Changes to a minibinder against PA1039

A helix-borne tryptophan marked the binding site on the UPF0225 protein PA1039, lying beside a cluster of other aromatic residues and an exposed strand edge. All structures and binding outcomes described here were computed rather than measured.

Target sequence: MTQPSCPCGSGDPLDDCCGRYHQGHPAPTAEALMRSRYSAYALGLVDYLRDTTLPAQQAGLDLDGIRAWSHGSTWLGLEVENHEVLGGQPEHARVTFVARWHDADGEHAHRECSGFVQRNGRWYFLDPTVALKLGRNDPCPCGAGGKLKKCCGPWIT

Starting minibinder, 67 residues: MLSKKTRKRVRELIKKELEKLSKNNAIDSARYEVWRDGDYYVLKIEVDFKNGDEYSHMESYFRIPVQ

Predicted structure:
Amino acid sequence: MTQPSCPCGSGDPLDDCCGRYHQGHPAPTAEALMRSRYSAYALGLVDYLRDTTLPAQQAGLDLDGIRAWSHGSTWLGLEVENHEVLGGQPEHARVTFVARWHDADGEHAHRECSGFVQRNGRWYFLDPTVALKLGRNDPCPCGAGGKLKKCCGPWIT
Amino acid sequence: MLSKKTRKRVRELIKKELEKLSKNNAIDSARYEVWRDGDYYVLKIEVDFKNGDEYSHMESYFRIPVQ
């Protein structure tokens, strides 16, 4: 009996790909995290999407809206176009991808260059749709102690 | 990915544009793409028309504030 294929399009079974990260193993790269978040949308794993977002942003997420989008769409695939480790302390990365889905309005594609930060051995998505009421010279909410403008700010302000 | 507000605005723009284009054309297919450009999302609407035996193509672009 064949295991279901991972929605992220890696060609691997889900349990051997994104499923490991859904079960708690930290994603080893920003790309792996991004693929696992796409799979979470496809599978309706809203808590995973919350938990892999920068912790300071989690309270601001529209979880009901995310759930409605996830459940209201047929997810058609993911293409990862680029993955770039940016370095720094804490380490940052960006992933450029195209996600595709179908809903009542038709077929959609979303191309995004998403930012990610690694903290305490775990990568987190930096959500540009969650505003934090912080000034650019305030400590970065990632907790590393640097100023927002020189850390996560480019992705969350 | 996209906020609820942005997805609502995208849906509204798609419906308005397709309604406008369908007044004088038979729409054969439509595809939509959204990406971020600075402080804006860009929505691209690609439409193929089939008016009898004539085929044509159009692209429309809209800007949506990120927040």

That tryptophan, target W69, touched binder M1, L2 and R7. The binder's first strand paired through Y32 and V34 with the backbone of target E107, A109 and R111. Every change below was made in the binder.

Step 1. R7E replaced a first-helix arginine that lay against target W69 and hydrogen-bonded to the backbone of target G65. The variant was a far poorer predicted binder. It had no reliable placement, perhaps because a carboxylate suited neither the aromatic ring nor the nearby backbone carbonyls.

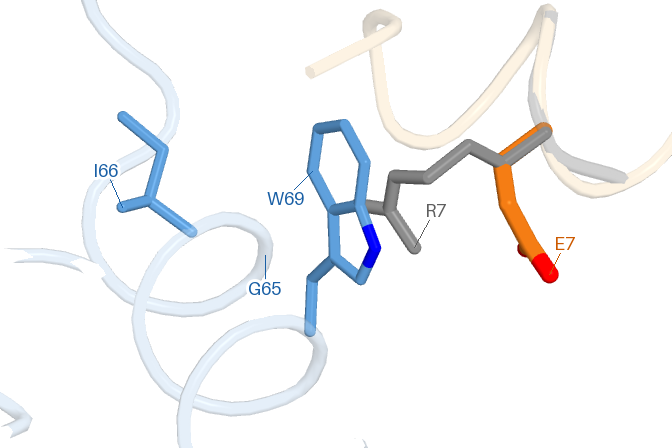
R7E overlaid on the earlier pose, with the old side chain gray, the new one orange, and target G65, I66 and W69 blue. In every panel, a dashed line is a polar contact in that particular model; a bond that most other predictions lack is treated as absent in the text.

Step 2. R7W+W35E changed the same arginine and a strand tryptophan resting on target R111. The predicted effect was strongly negative. The docking became uncertain; crowding near target W69 or loss of the strand packing could have been responsible.

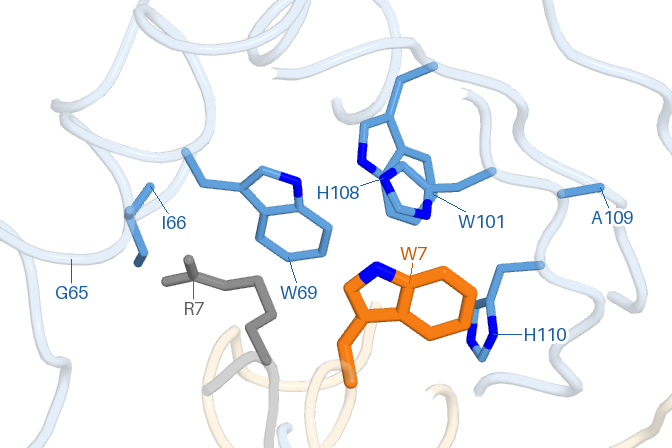
R7W with target G65, I66, W69, W101 and H108 to H110.

Step 3. K4E+K15R altered two helix lysines that grazed target D62 and D105, respectively. This was a far better predicted binder and became the running best. Binder R15 lay against target D105 in a salt bridge, taking over from binder R11, while E4 only brushed the target. The bridge was the likelier cause, although the changes were not tested separately.

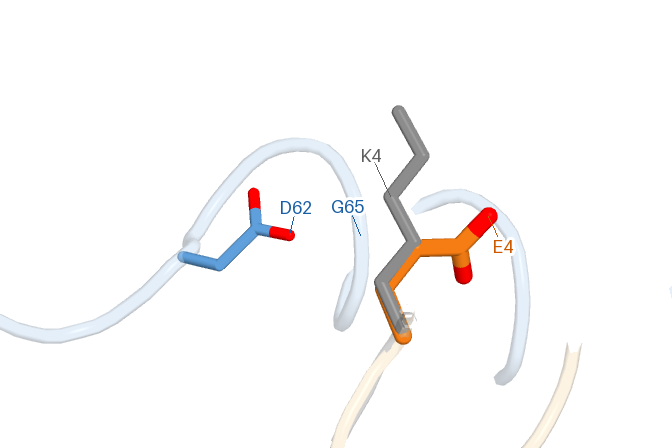
K4E beside target D62 and G65.

Step 4. R15N+V34W replaced that bridging arginine and a valine whose backbone bonded to target A109, H110 and R111. The pair was far inferior by the score. Binder W34 kept those bonds and reached target W101 and H108, but N15 scarcely met target D105. The added contacts apparently could not offset the lost bridge or the extra bulk.

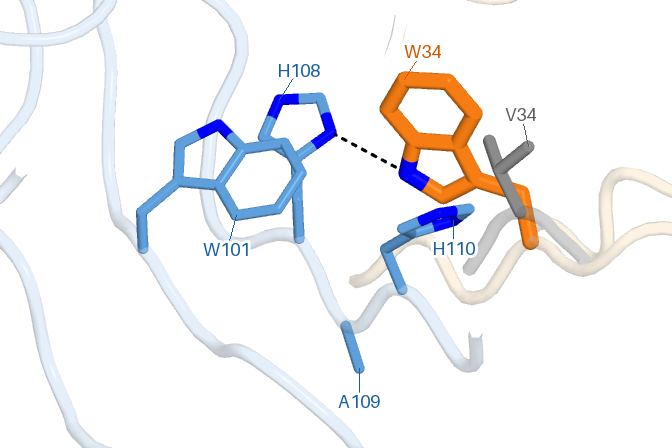
V34W among target W101, H108, A109 and H110.

Step 5. E33K reversed the charge of a strand glutamate that touched target A109 and formed a salt bridge with target R111. Much weaker binding was expected. No dependable pose emerged, plausibly because lysine repelled the arginine that glutamate had attracted.

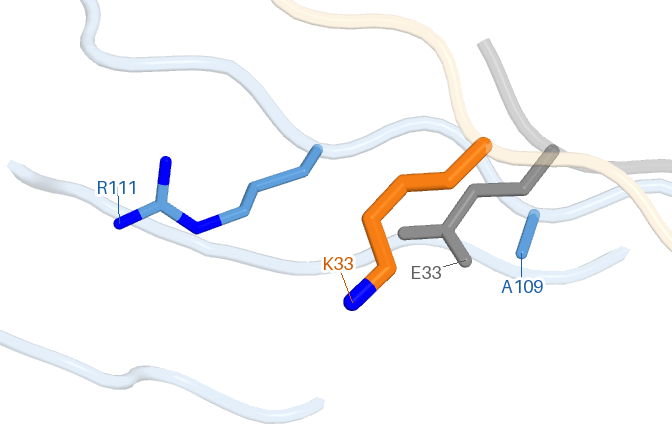
E33K beside target A109 and R111.

Step 6. I14L moved the branch point of a helix side chain in light contact with target D105 and H108. The predicted effect was large and negative. The binder could not be placed with confidence, which such slight contacts did not explain.

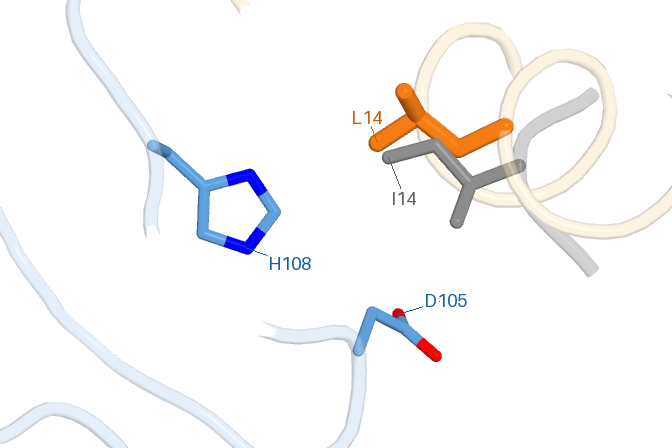
I14L near target D105 and H108.

Step 7. S3E+Y41A changed a loop serine lying on target T129 and a second-strand tyrosine that skimmed target H110. The result was a far poorer predicted binder. Its position was unresolved; the glutamate may have fitted badly against the target loop, or losing the ring may have loosened the binder's own packing.

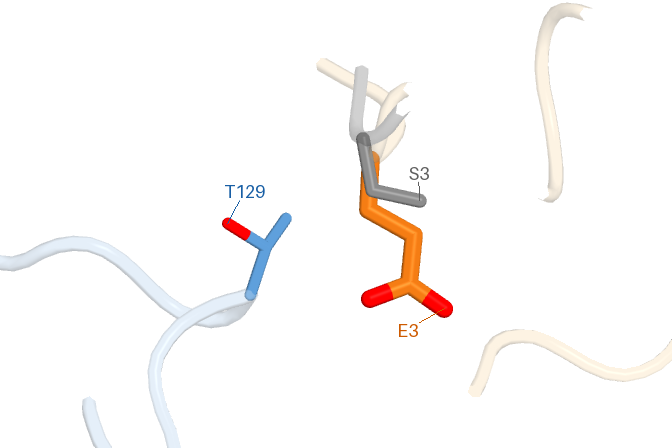
S3E overlaid on the earlier pose, with target T129.

Step 8. R7K+R15K put lysines in place of the arginines contacting target G65 and W69 and, further along the helix, target D105. This design was expected to bind much more weakly. No convincing complex formed in the model, suggesting that positive charge alone was insufficient at one or both positions.

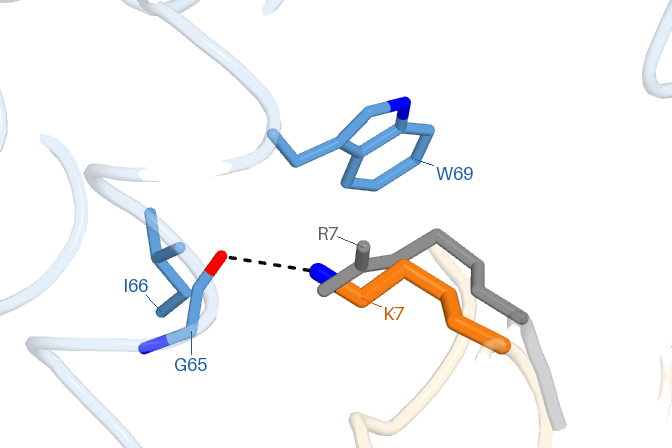
R7K beside target G65, I66 and W69.

Step 9. R15A+E33D shortened the binder's salt-bridge partners for target D105 and R111. The variant was inferior by the score. Alanine made no lasting contact, and aspartate only grazed target A109. Both bridges probably depended on reach, though their shares of the loss could not be separated.

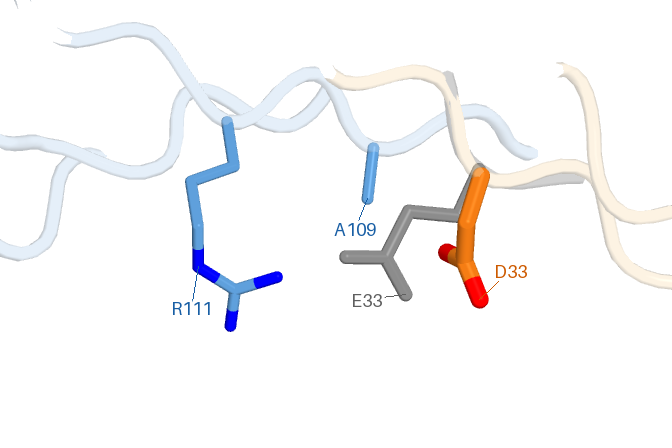
E33D beside target A109 and R111.

Step 10. Y32R replaced a strand tyrosine that lay across target D105 to H108 and hydrogen-bonded to the D105 backbone. The predicted effect was strongly negative. Arginine still bonded to the target backbone but lost the ring's packing and the strand pairing with target E107. New contacts from binder R11 and Q67 did not compensate, suggesting that this turn preferred a flat aromatic cover.

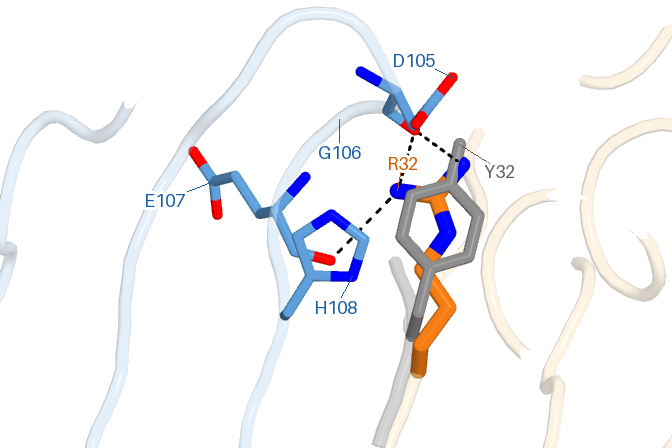
Y32R against target D105, G106, E107 and H108.

Step 11. A30M enlarged a first-strand residue with no persistent target contact. It gave a far poorer predicted binder. Methionine also stayed off the target, yet the bridge to target D105 passed from binder R15 to R11, and binder Y32 lost its bond to that aspartate's backbone. The bulk may have disturbed how the binder's helix sat on its sheet.

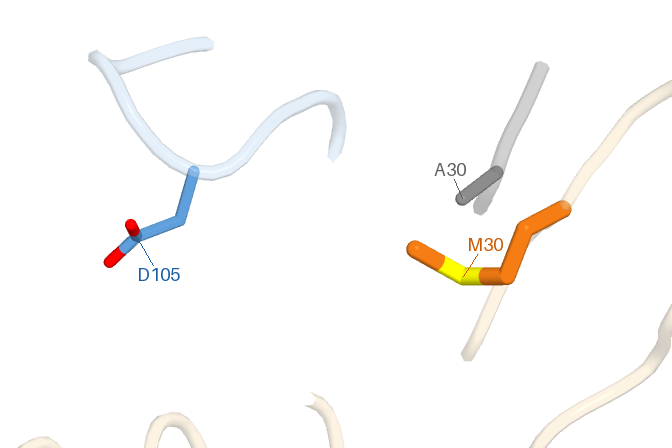
A30M with target D105.

Step 12. R7K+E46R changed the arginine on target G65 and W69 along with a second-strand glutamate outside the interface. The combination was far inferior by the score. Lysine kept the old contacts and binder R46 made no steady ones. Binder E33 left target A109 while binder E4 and Y41 gained packing, so the contacts offered no clear explanation.

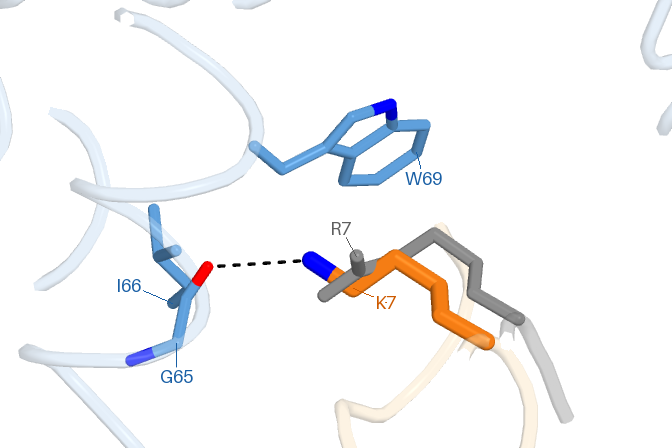
R7K with target G65, I66 and W69.

Step 13. R31D made an acid of a strand arginine that just reached target E107. The variant was expected to be a much weaker binder. Even that light contact disappeared, and a negative charge was probably unwelcome near the acidic target turn holding D103, D105 and E107.

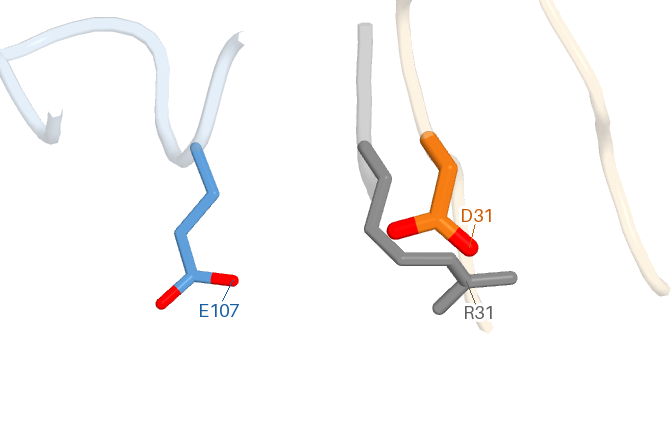
R31D near target E107.

Step 14. R7S trimmed the arginine on target G65 and W69 to a small polar residue. This was a better predicted binder and became the running best. Serine gave up the hydrogen bond but still touched target W69, and the pose shifted. Binder M1 left target W69 and W75 for M34 and R37, while binder R15 kept its bridge with less packing. The smaller side chain seemingly let the binder's N-terminus settle further into the aromatic cluster.

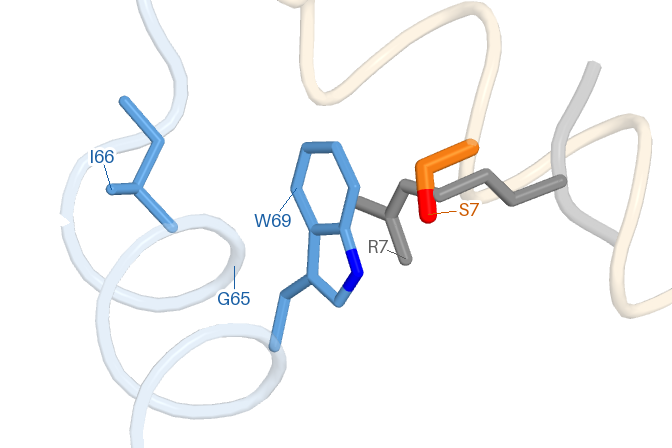
R7S beside target G65, I66 and W69.

Step 15. L2F replaced a loop leucine nestled among target Y41, W69, W75, F97 and H110. The predicted effect was negative. Phenylalanine touched target Y41, F97 and A99, but lost both tryptophans, the histidine and a backbone hydrogen bond to target Y41. The rigid ring probably fitted this pocket less well than branched leucine.

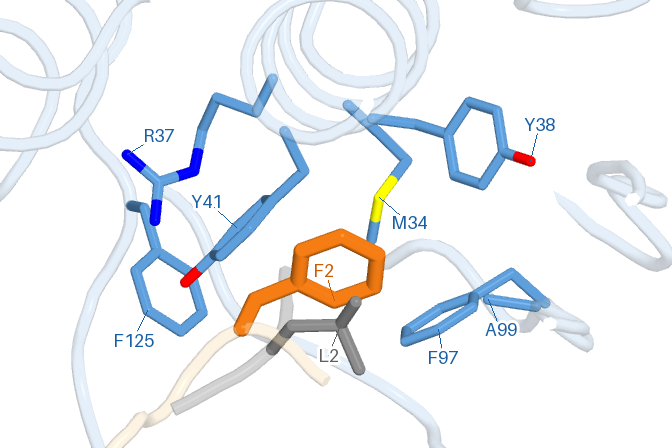
L2F among target M34, R37, Y38, Y41, F97, A99 and F125.

Step 16. R11L changed a helix arginine in glancing contact with target W69 and D103. It was far inferior by the score. No trustworthy pose remained; leucine may have removed a useful longer-range attraction to the target's acidic turn.

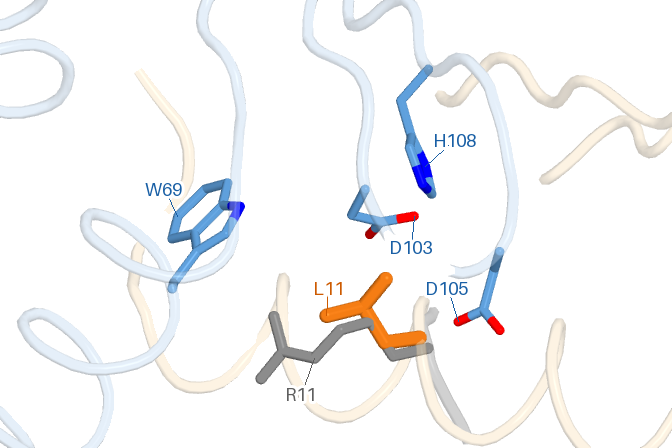
R11L overlaid on the earlier pose, with target W69, D103, D105 and H108.

Step 17. M1G+Y41N replaced the methionine enclosed by target M34, R37, Y38, Y41 and F97, and the binder tyrosine that now touched target H110 and hydrogen-bonded to target E112. Much weaker binding was expected. Glycine kept only a backbone bond to target R37, asparagine lost hold of the target, and binder V66 and Q67 lost packing too. Either the emptied pocket or the missing ring could have accounted for it.

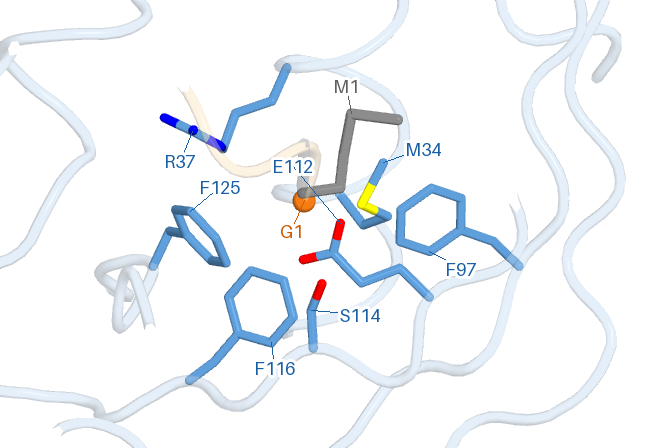
M1G with target M34, R37, F97, E112, S114, F116 and F125.

The best design overall carried K4E+R7S+K15R, from steps 3 and 14. It was a far better predicted binder than the start, with a confidently modelled interface.

Final sequence: MLSEKTSKRVRELIRKELEKLSKNNAIDSARYEVWRDGDYYVLKIEVDFKNGDEYSHMESYFRIPVQ

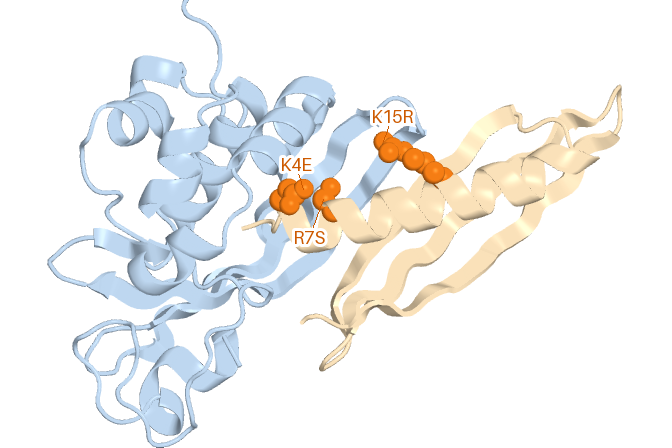
The whole final complex, with the target pale blue, the binder pale orange, and the side chains changed from the start as orange spheres.

The predictions favored a binder that filled the target's aromatic cluster with flexible aliphatic side chains, M1 and L2, and placed a small serine at position 7 against target W69. They also favored strand pairing through binder Y32 and V34, with the tyrosine covering the target turn, and long charged residues nearby: R15 for target D105, arginines at 11 and 31, and glutamate at 33. Binder Y41 met target H110 and E112, and binder V66 and Q67 lay around target T129. The evidence for binder M1, R15, V34 and Y41 came only from combined changes.

The predictions argued against acid at binder position 7 or 31, lysine at 33, phenylalanine at 2, leucine at 11 or 14, and extra bulk at 30. Side-chain shape and reach appeared to matter even where charge was preserved or direct contact was slight.